# Nanobody changes against a coral RIP kinase 1-like protein

Target, receptor-interacting serine/threonine-protein kinase 1-like isoform X1 from Pocillopora verrucosa (possibly a single domain): MNYSFKDNSDTADDSPRKRRRSSSPSSSDPERNRSTAAPVKAGVPSNDELEDLSLELGGKWEELGGRLGFNQAAITCFDQDYRGLKKKAFKMLMAWKQREGFKATYKVLCDALCDKKVQCALLAEQFCCE

Starting binder, a 120-residue nanobody: QVQLVESGGGLVQAGGSLRLSCAASGSPSYIGKVGWYRQAPGKQREVVATSFLLGSTTYADSVKGRFTISRDNDKNTVDLQMNNLKPEDTADYYCRAFVRLSANNPAQYWGQGTQVTVSS

A model of the two together, with the target as the first chain:
């Protein structure tokens, strides 16, 4: 994902850090980017978090909606009723949260974002993990 | 390439204040979620405060009411004002940002950290 290394990102991290950062997933950073993924948050995403996510989903909102349980007729309604990718995504996510209530958890959202048909693992880490 | 550089750490007596700053260089197209994390010796890293692109913020329970995160999108900085510091706030503090380098190029970065020591 995005630790394509420098080449571009510094995840590649060159810190010498220092110490040996052994290879264990212990904490220090040097390899913090190895996706020892931070834990997935407990609970339900806030409306503000879903709005921020909707800004970044782009055209992936349709595949995400399917993975969150909306059939094609529902996806078509979101697409026809609202204008703009952000608003389509936000209305879909809010409908999901309203439908599922306390079950609209970060874990469910994370799994959907990481699904092979959605392929949004960095967004999952950004919005669903600590 | 973006780099995050923290500053403002140091030694302070309990009850005192420090302000940490994290500056992002390298001209990302925008900075989305950004936050401060800390790791005390022998403990796991934990989130301290988060600022989201549209302005909301969240805080760990242990710091609510004492710490305030703020961001300045013109300067590409994110600050953490830490008031009423306690010895248990002693830790290395790191900033982390999720950015867009270009329209289809998301990335995330960590800073190298700044040490805060609160003496009793």
């Amino acid at each position: 994902m995005n630790y394509s290394f420098k080449d571009n990102s510094d995840t590649a991290d060159d810190s010498p850090r220092k110490r040996r950062r052994s290879s264990s997933p212990s904490s220090s950073d040097p390899e913090r980017n190895r996706s020892t993924a931070a834990p997935v948050k407990a609970g339900v995403p806030s409306n503000d978090e879903l709005e921020d996510l909707s800004l970044e989903l782009g055209g992936k909102w349709e595949e995400l909606g399917g993975r969150l349980g909306f059939n094609q007729a529902a996806i078509t309604c979101f697409d026809q009723d609202y204008r703009g990718l952000k608003k389509k995504a936000f209305k879909m996510l809010m409908a999901w949260k309203q439908r599922e209530g306390f079950k609209a958890t970060y874990k469910v959202l994370c799994d959907a974002l990481c699904d092979k048909k959605v392929q949004c693992a960095l967004l999952a880490e950004q919005f669903c993990c600590e | 390439q973006v780099q995050l550089v923290e500053s403002g750490g140091g030694l302070v007596q309990a009850g005192g204040s420090l302000r940490l700053s994290c500056a992002a260089s390298g001209s990302p197209s925008y900075i989305g979620k950004v936050g401060w994390y800390r790791q005390a010796p022998g403990k796991q890293r934990e989130v301290v405060a988060t600022s989201f692109l549209l302005g909301s913020t969240t805080y760990a329970d242990s710091v609510k009411g004492r710490f305030t995160i703020s961001r300045d999108n013109d300067k590409n900085t994110v600050d953490l004002q830490m008031n009423n510091l306690k010895p248990e706030d002693t830790a290395d503090y790191y900033c982390r940002a999720f950015v867009r380098l270009s329209a289809n190029n998301p990335a995330q970065y960590w800073g190298q950290g700044t040490q805060v020591t609160v003496s009793s």

The starting binder contacts an acidic helical stretch of the target, Asp48 to Glu56, and a second stretch running from helical Leu122 to the terminal Glu130. Numbering is sequential along each chain and follows no antibody scheme.

All structures and outcomes here are computed, and none has been confirmed by experiment. Each mutant is compared with the parent sequence, meaning the best design so far.

## K33I and R100T

The K33I and R100T pair is predicted to compromise affinity. In the parent sequence, CDR1 Lys33 hydrogen-bonds to the backbone of target Gln126 and Cys129, while CDR3 Arg100 forms a salt bridge with target Glu56. The mutant cannot be placed reliably. Losing either positive charge could be responsible.

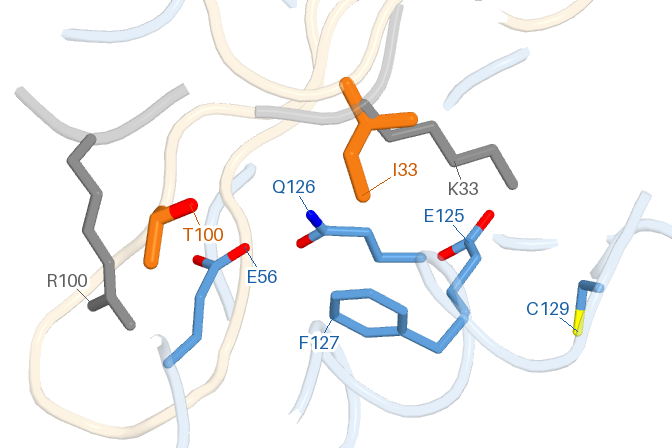
K33I and R100T overlaid on the parent pose near target Glu56, Gln126 and Cys129, with old side chains gray, new ones orange and target residues blue. These views use one predicted model apiece and draw its polar contacts as dashes; a bond that most other predictions lack is treated as absent in the text.

## F98L

For F98L, the prediction is a steep decline from the parent sequence. CDR3 Phe98 rests against target Leu122, Glu125 and Gln126, and the leucine mutant has no dependable pose. A smaller, branched side chain probably cannot cover this helix surface as the flat ring does.

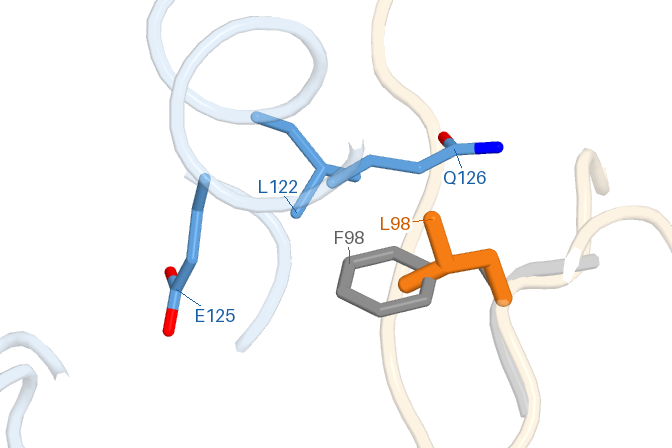
F98L overlaid on the parent pose, with target Leu122, Glu125 and Gln126.

## Y109H

Once Y109H is made, the binder is expected to grip the target far more loosely. CDR3 Tyr109 has no consistent target contact at this stage, yet histidine leaves the binding mode uncertain. The contacts do not explain the loss.

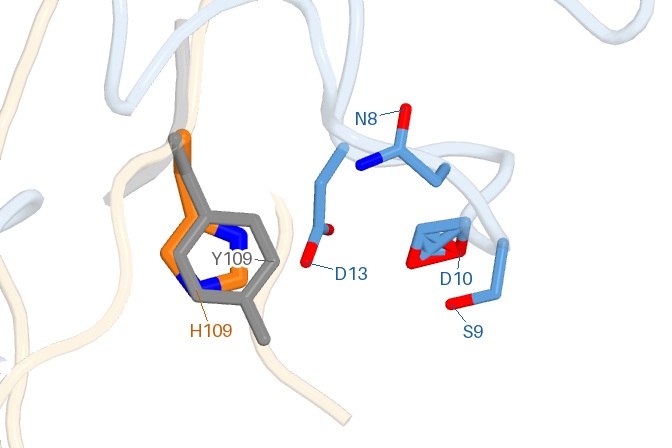
Y109H with target Asn8, Ser9, Asp10 and Asp13.

## R96G

R96G seems to diminish predicted affinity sharply. CDR3 Arg96 forms a salt bridge with target Glu125 and hydrogen-bonds to the backbone of target Glu130. Glycine can replace neither side-chain interaction and may also loosen the base of CDR3. No reliable pose emerges.

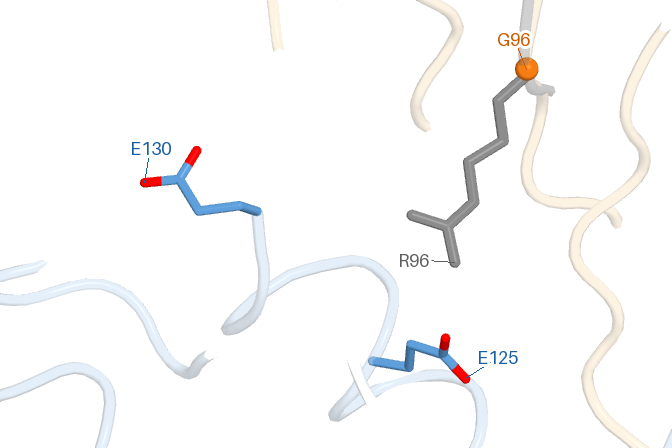
R96G overlaid on the parent pose, with target Glu125 and Glu130.

## Y30N and P106V

Following Y30N and P106V, the modelled complex is much less stable. CDR1 Tyr30 hydrogen-bonds to target Glu56, and CDR3 Pro106 lies against target Leu122. Asparagine has less reach than tyrosine, and valine lacks proline's backbone restraint, but the mutant's pose is uncertain and the two effects cannot be separated.

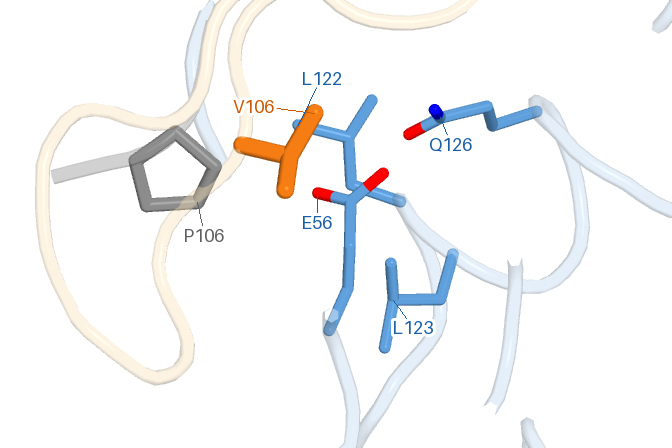
P106V overlaid on the parent pose, with target Leu122, Leu123 and Gln126.

## N105D

With N105D, the nanobody is predicted to be a better binder than the parent sequence. CDR3 Asn105 has no lasting contact, whereas aspartate forms a salt bridge with Arg32 in a target loop. The pose shifts: the binder's Pro106 backbone hydrogen-bonds to that arginine, Ala107 settles against it, and Gln1 meets target Asp29. Binder Phe98 loses its contact with target Leu122.

The added negative charge appears to recruit this loop into the interface. N105D is carried forward.

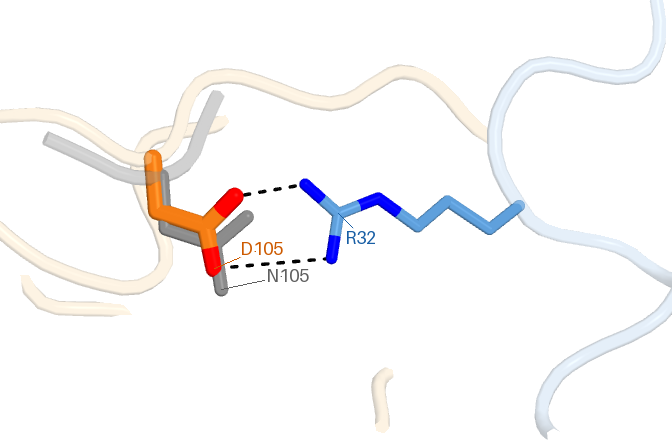
N105D with target Arg32, the old binder overlaid on the new pose.

## N104D

The N104D mutation severely compromises predicted affinity. CDR3 Asn104 has no regular partner on the target, and the mutant has no trustworthy pose, so the contacts offer no explanation. The benefit of aspartate evidently does not transfer to the neighbouring position.

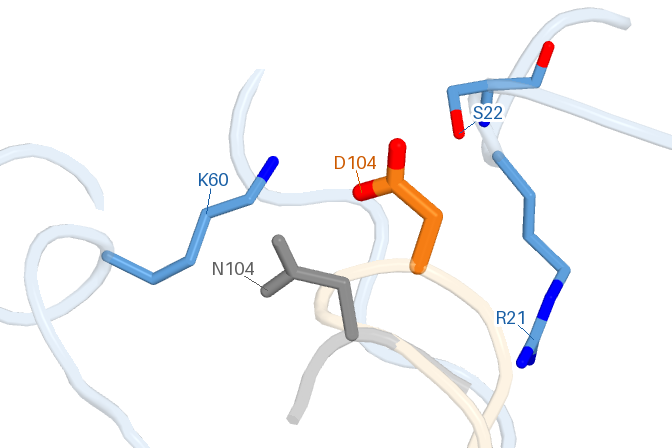
N104D overlaid on the parent pose, with target Arg21, Ser22 and Lys60.

## L54K and R96S

The forecast for L54K with R96S is a large drop in affinity. CDR2 Leu54 nestles against target Glu51, Asp52 and Leu55, while binder Arg96 pairs with target Glu125. Lysine might seem suited to the acidic helix, but the mutant cannot be positioned with confidence. Losing Arg96 could be enough, so lysine's own effect is unknown.

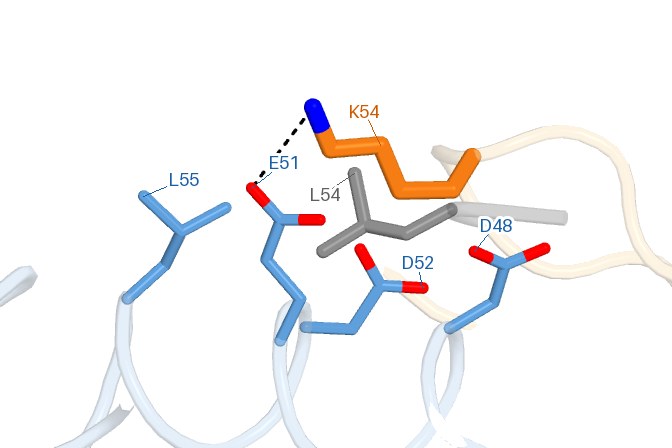
L54K with target Asp48, Glu51, Asp52 and Leu55.

## F98Y and L101V

With F98Y and L101V made, the binder is expected to hold the target much more weakly. In CDR3, Phe98 lies against target Glu125 and Gln126, and Leu101 only grazes target Arg32. The mutant has no well-defined pose. Tyrosine's hydroxyl may fit poorly, or valine may disturb the loop.

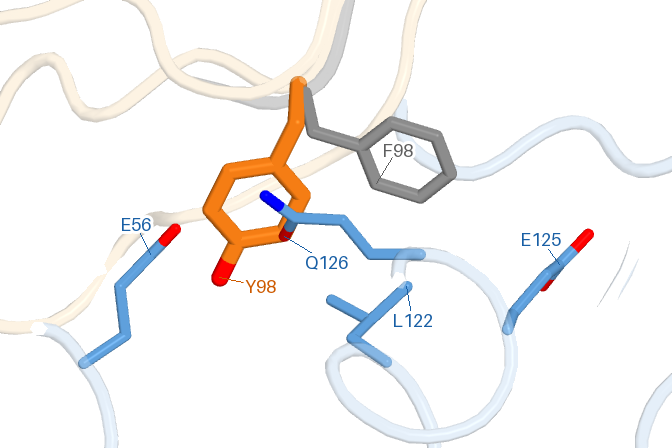
F98Y overlaid on the parent pose, with target Leu122, Glu125 and Gln126.

## P106L

P106L seems to enhance predicted affinity. Binder Pro106 touches target Leu122 and makes a backbone hydrogen bond to target Arg32. Leucine gives up that bond but reaches both target Leu122 and Leu123. Elsewhere, the binder's Lys33 backbone gains a hydrogen bond to target Gln126, and Trp110 loses one to the backbone of target Arg34.

Fuller coverage of the hydrophobic leucine pair plausibly outweighs the losses. P106L joins the parent sequence.

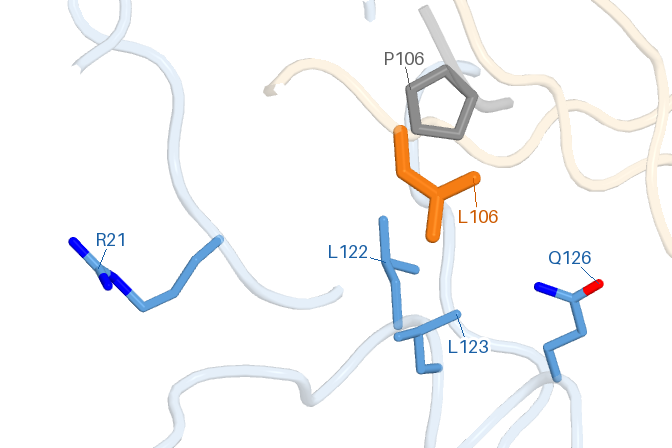
P106L with target Leu122, Leu123 and Gln126.

## L54Q

Following L54Q, the complex is predicted to be far less stable. Binder Leu54 fits against target Glu51, Asp52 and Leu55, but glutamine contacts only Asp52, which it hydrogen-bonds. The pose moves, and despite some new contacts, binder Asp105 loses its salt bridge to target Arg32 and Tyr30 stops packing against target Glu56. Even on an acidic helix, this position appears to need nonpolar packing.

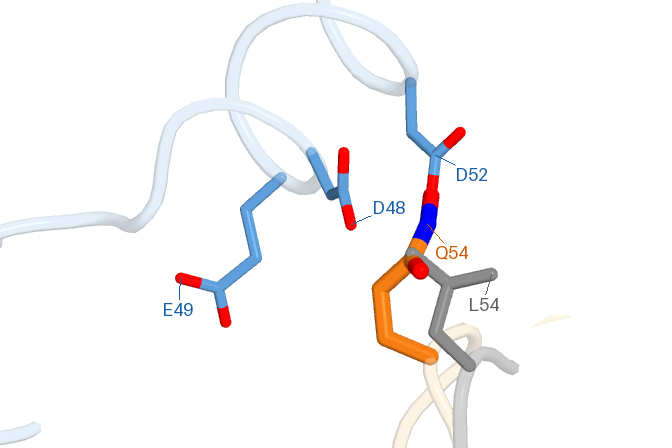
L54Q with target Asp48, Glu49 and Asp52, the old binder overlaid on the new pose.

## Q108M

The Q108M mutant is predicted to be on par with the parent sequence. CDR3 Gln108 hydrogen-bonds to target Asn33 and Arg34 and touches target Leu122. In a shifted pose, methionine keeps only the Asn33 contacts. Those hydrogen bonds use the binder's backbone, which may explain the tolerance. Gln108 stays.

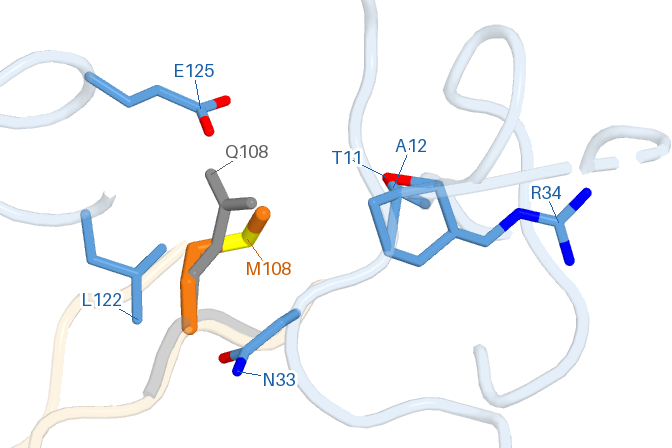
Q108M with target Asn33, Arg34 and Leu122, the old binder overlaid on the new pose.

## R96L

The R96L mutation is expected to compromise affinity. Leucine loses the salt bridge to target Glu125 and finds no stable replacement. As the binder shifts, its Phe52 and Ser56 gain contacts with target Phe127 and Asp52, respectively, but its Gln108 loses the hydrogen bonds to target Asn33 and Arg34. Together with the glycine and serine mutants, this suggests that position 96 needs its positive charge.

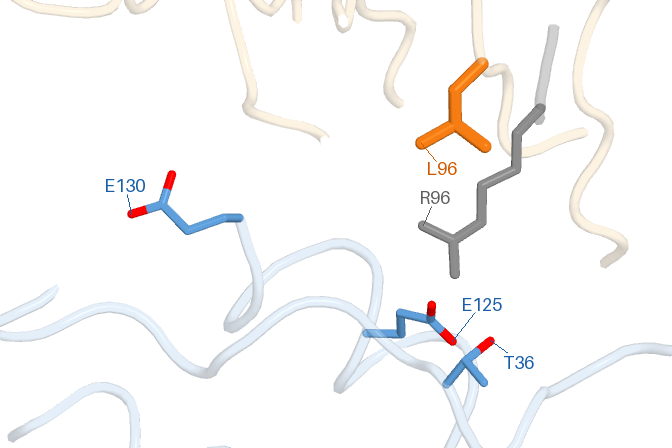
R96L with target Thr36, Glu125 and Glu130.

## Y30D

For Y30D, the computed affinity falls far below that of the parent sequence. Binder Tyr30 both hydrogen-bonds to and leans on target Glu56. Aspartate removes the ring and would bring a negative charge toward that glutamate, either of which could explain the lack of a reliable pose.

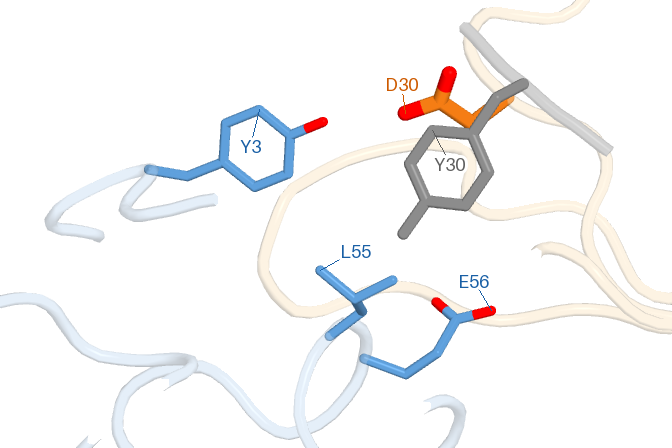
Y30D overlaid on the parent pose, with target Leu55 and Glu56.

## I31L and L53R

Once I31L and L53R are made, the binder is expected to grip the target more tightly. CDR1 position 31 has no persistent target contact before or after. In CDR2, Arg53 keeps the contact that leucine has with target Leu55, and neighbouring Phe52 gains one with target Phe127.

Arginine's long aliphatic stem can pack while its charge may complement the acidic helix, although no salt bridge appears. Neither change is tested alone, and both are carried forward.

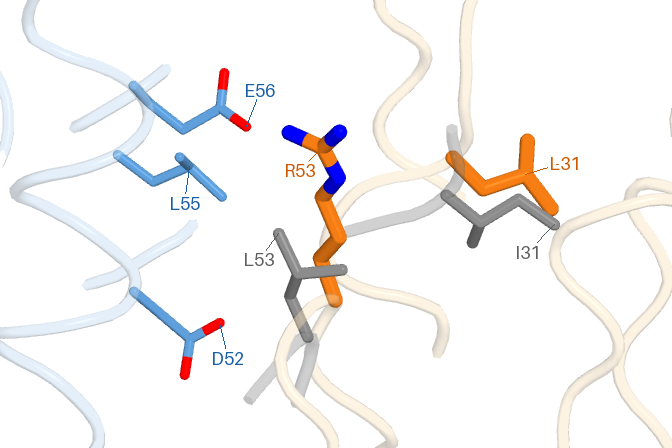
L53R and I31L with target Asp52, Leu55 and Glu56.

## S56H

S56H seems to leave predicted affinity intact. CDR2 Ser56 only brushes target Asp48 and Asp52. The larger histidine rests against Asp48, and binder Gln108 gains a hydrogen bond to target Glu125. These additions bring no clear benefit, so Ser56 stays.

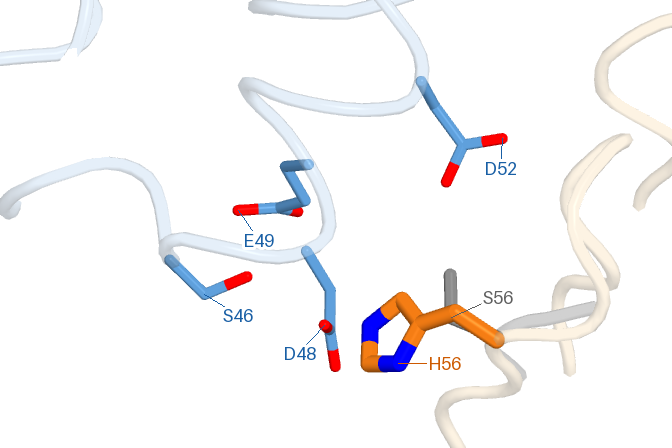
S56H with target Asp48, Glu49 and Asp52.

## Y30K and R100P

Following Y30K and R100P, the modelled complex is much less stable, with no dependable pose. Both original residues engage target Glu56, Tyr30 by hydrogen bonding and packing, and Arg100 by a salt bridge. Lysine could in principle supply the charge, but the ring is gone and proline may distort CDR3. Their separate contributions are unknown.

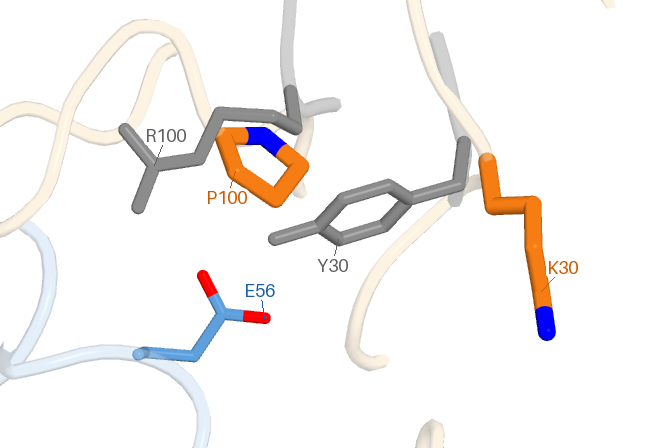
Y30K and R100P overlaid on the parent pose, with target Glu56.

## The resulting design

The best design carries I31L, L53R, N105D and P106L. It is predicted to bind far better than the starting nanobody, with a confidently modelled interface.

Final sequence: QVQLVESGGGLVQAGGSLRLSCAASGSPSYLGKVGWYRQAPGKQREVVATSFRLGSTTYADSVKGRFTISRDNDKNTVDLQMNNLKPEDTADYYCRAFVRLSANDLAQYWGQGTQVTVSS

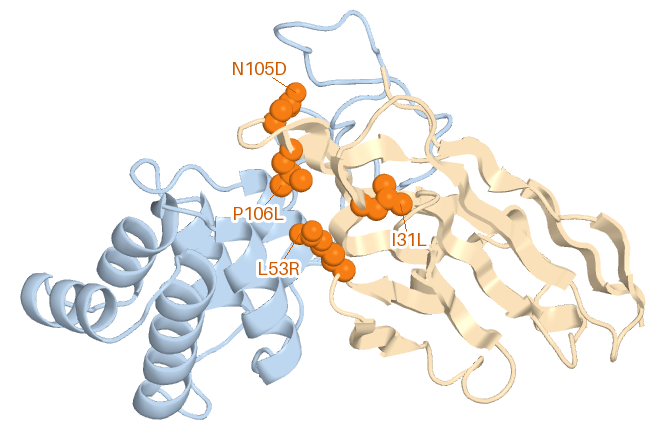
The whole final complex, with the target pale blue, the binder pale orange and side chains that differ from the start as orange spheres.

## What this target wants

The predictions favor charges matched to specific partners: binder Arg96 for target Glu125, and binder Asp105 for target Arg32. They also support keeping Lys33 against the target's terminal stretch and Arg100 against target Glu56, though neither is changed alone.

For packing, they favor binder Tyr30 at target Glu56, Phe98 across target Glu125 and Gln126, Leu54 against the acidic helix, and Leu106 over target Leu122 and Leu123. Arg53 is favored in combination with Leu31, while binder positions 56 and 108 tolerate the replacements tried.

In the binder, the predictions argue against neutralizing position 96, making position 54 polar, or removing the rings at 30 and 98. They also disfavor aspartate at 104 and histidine at 109, so a residue without steady target contacts is not necessarily free to change.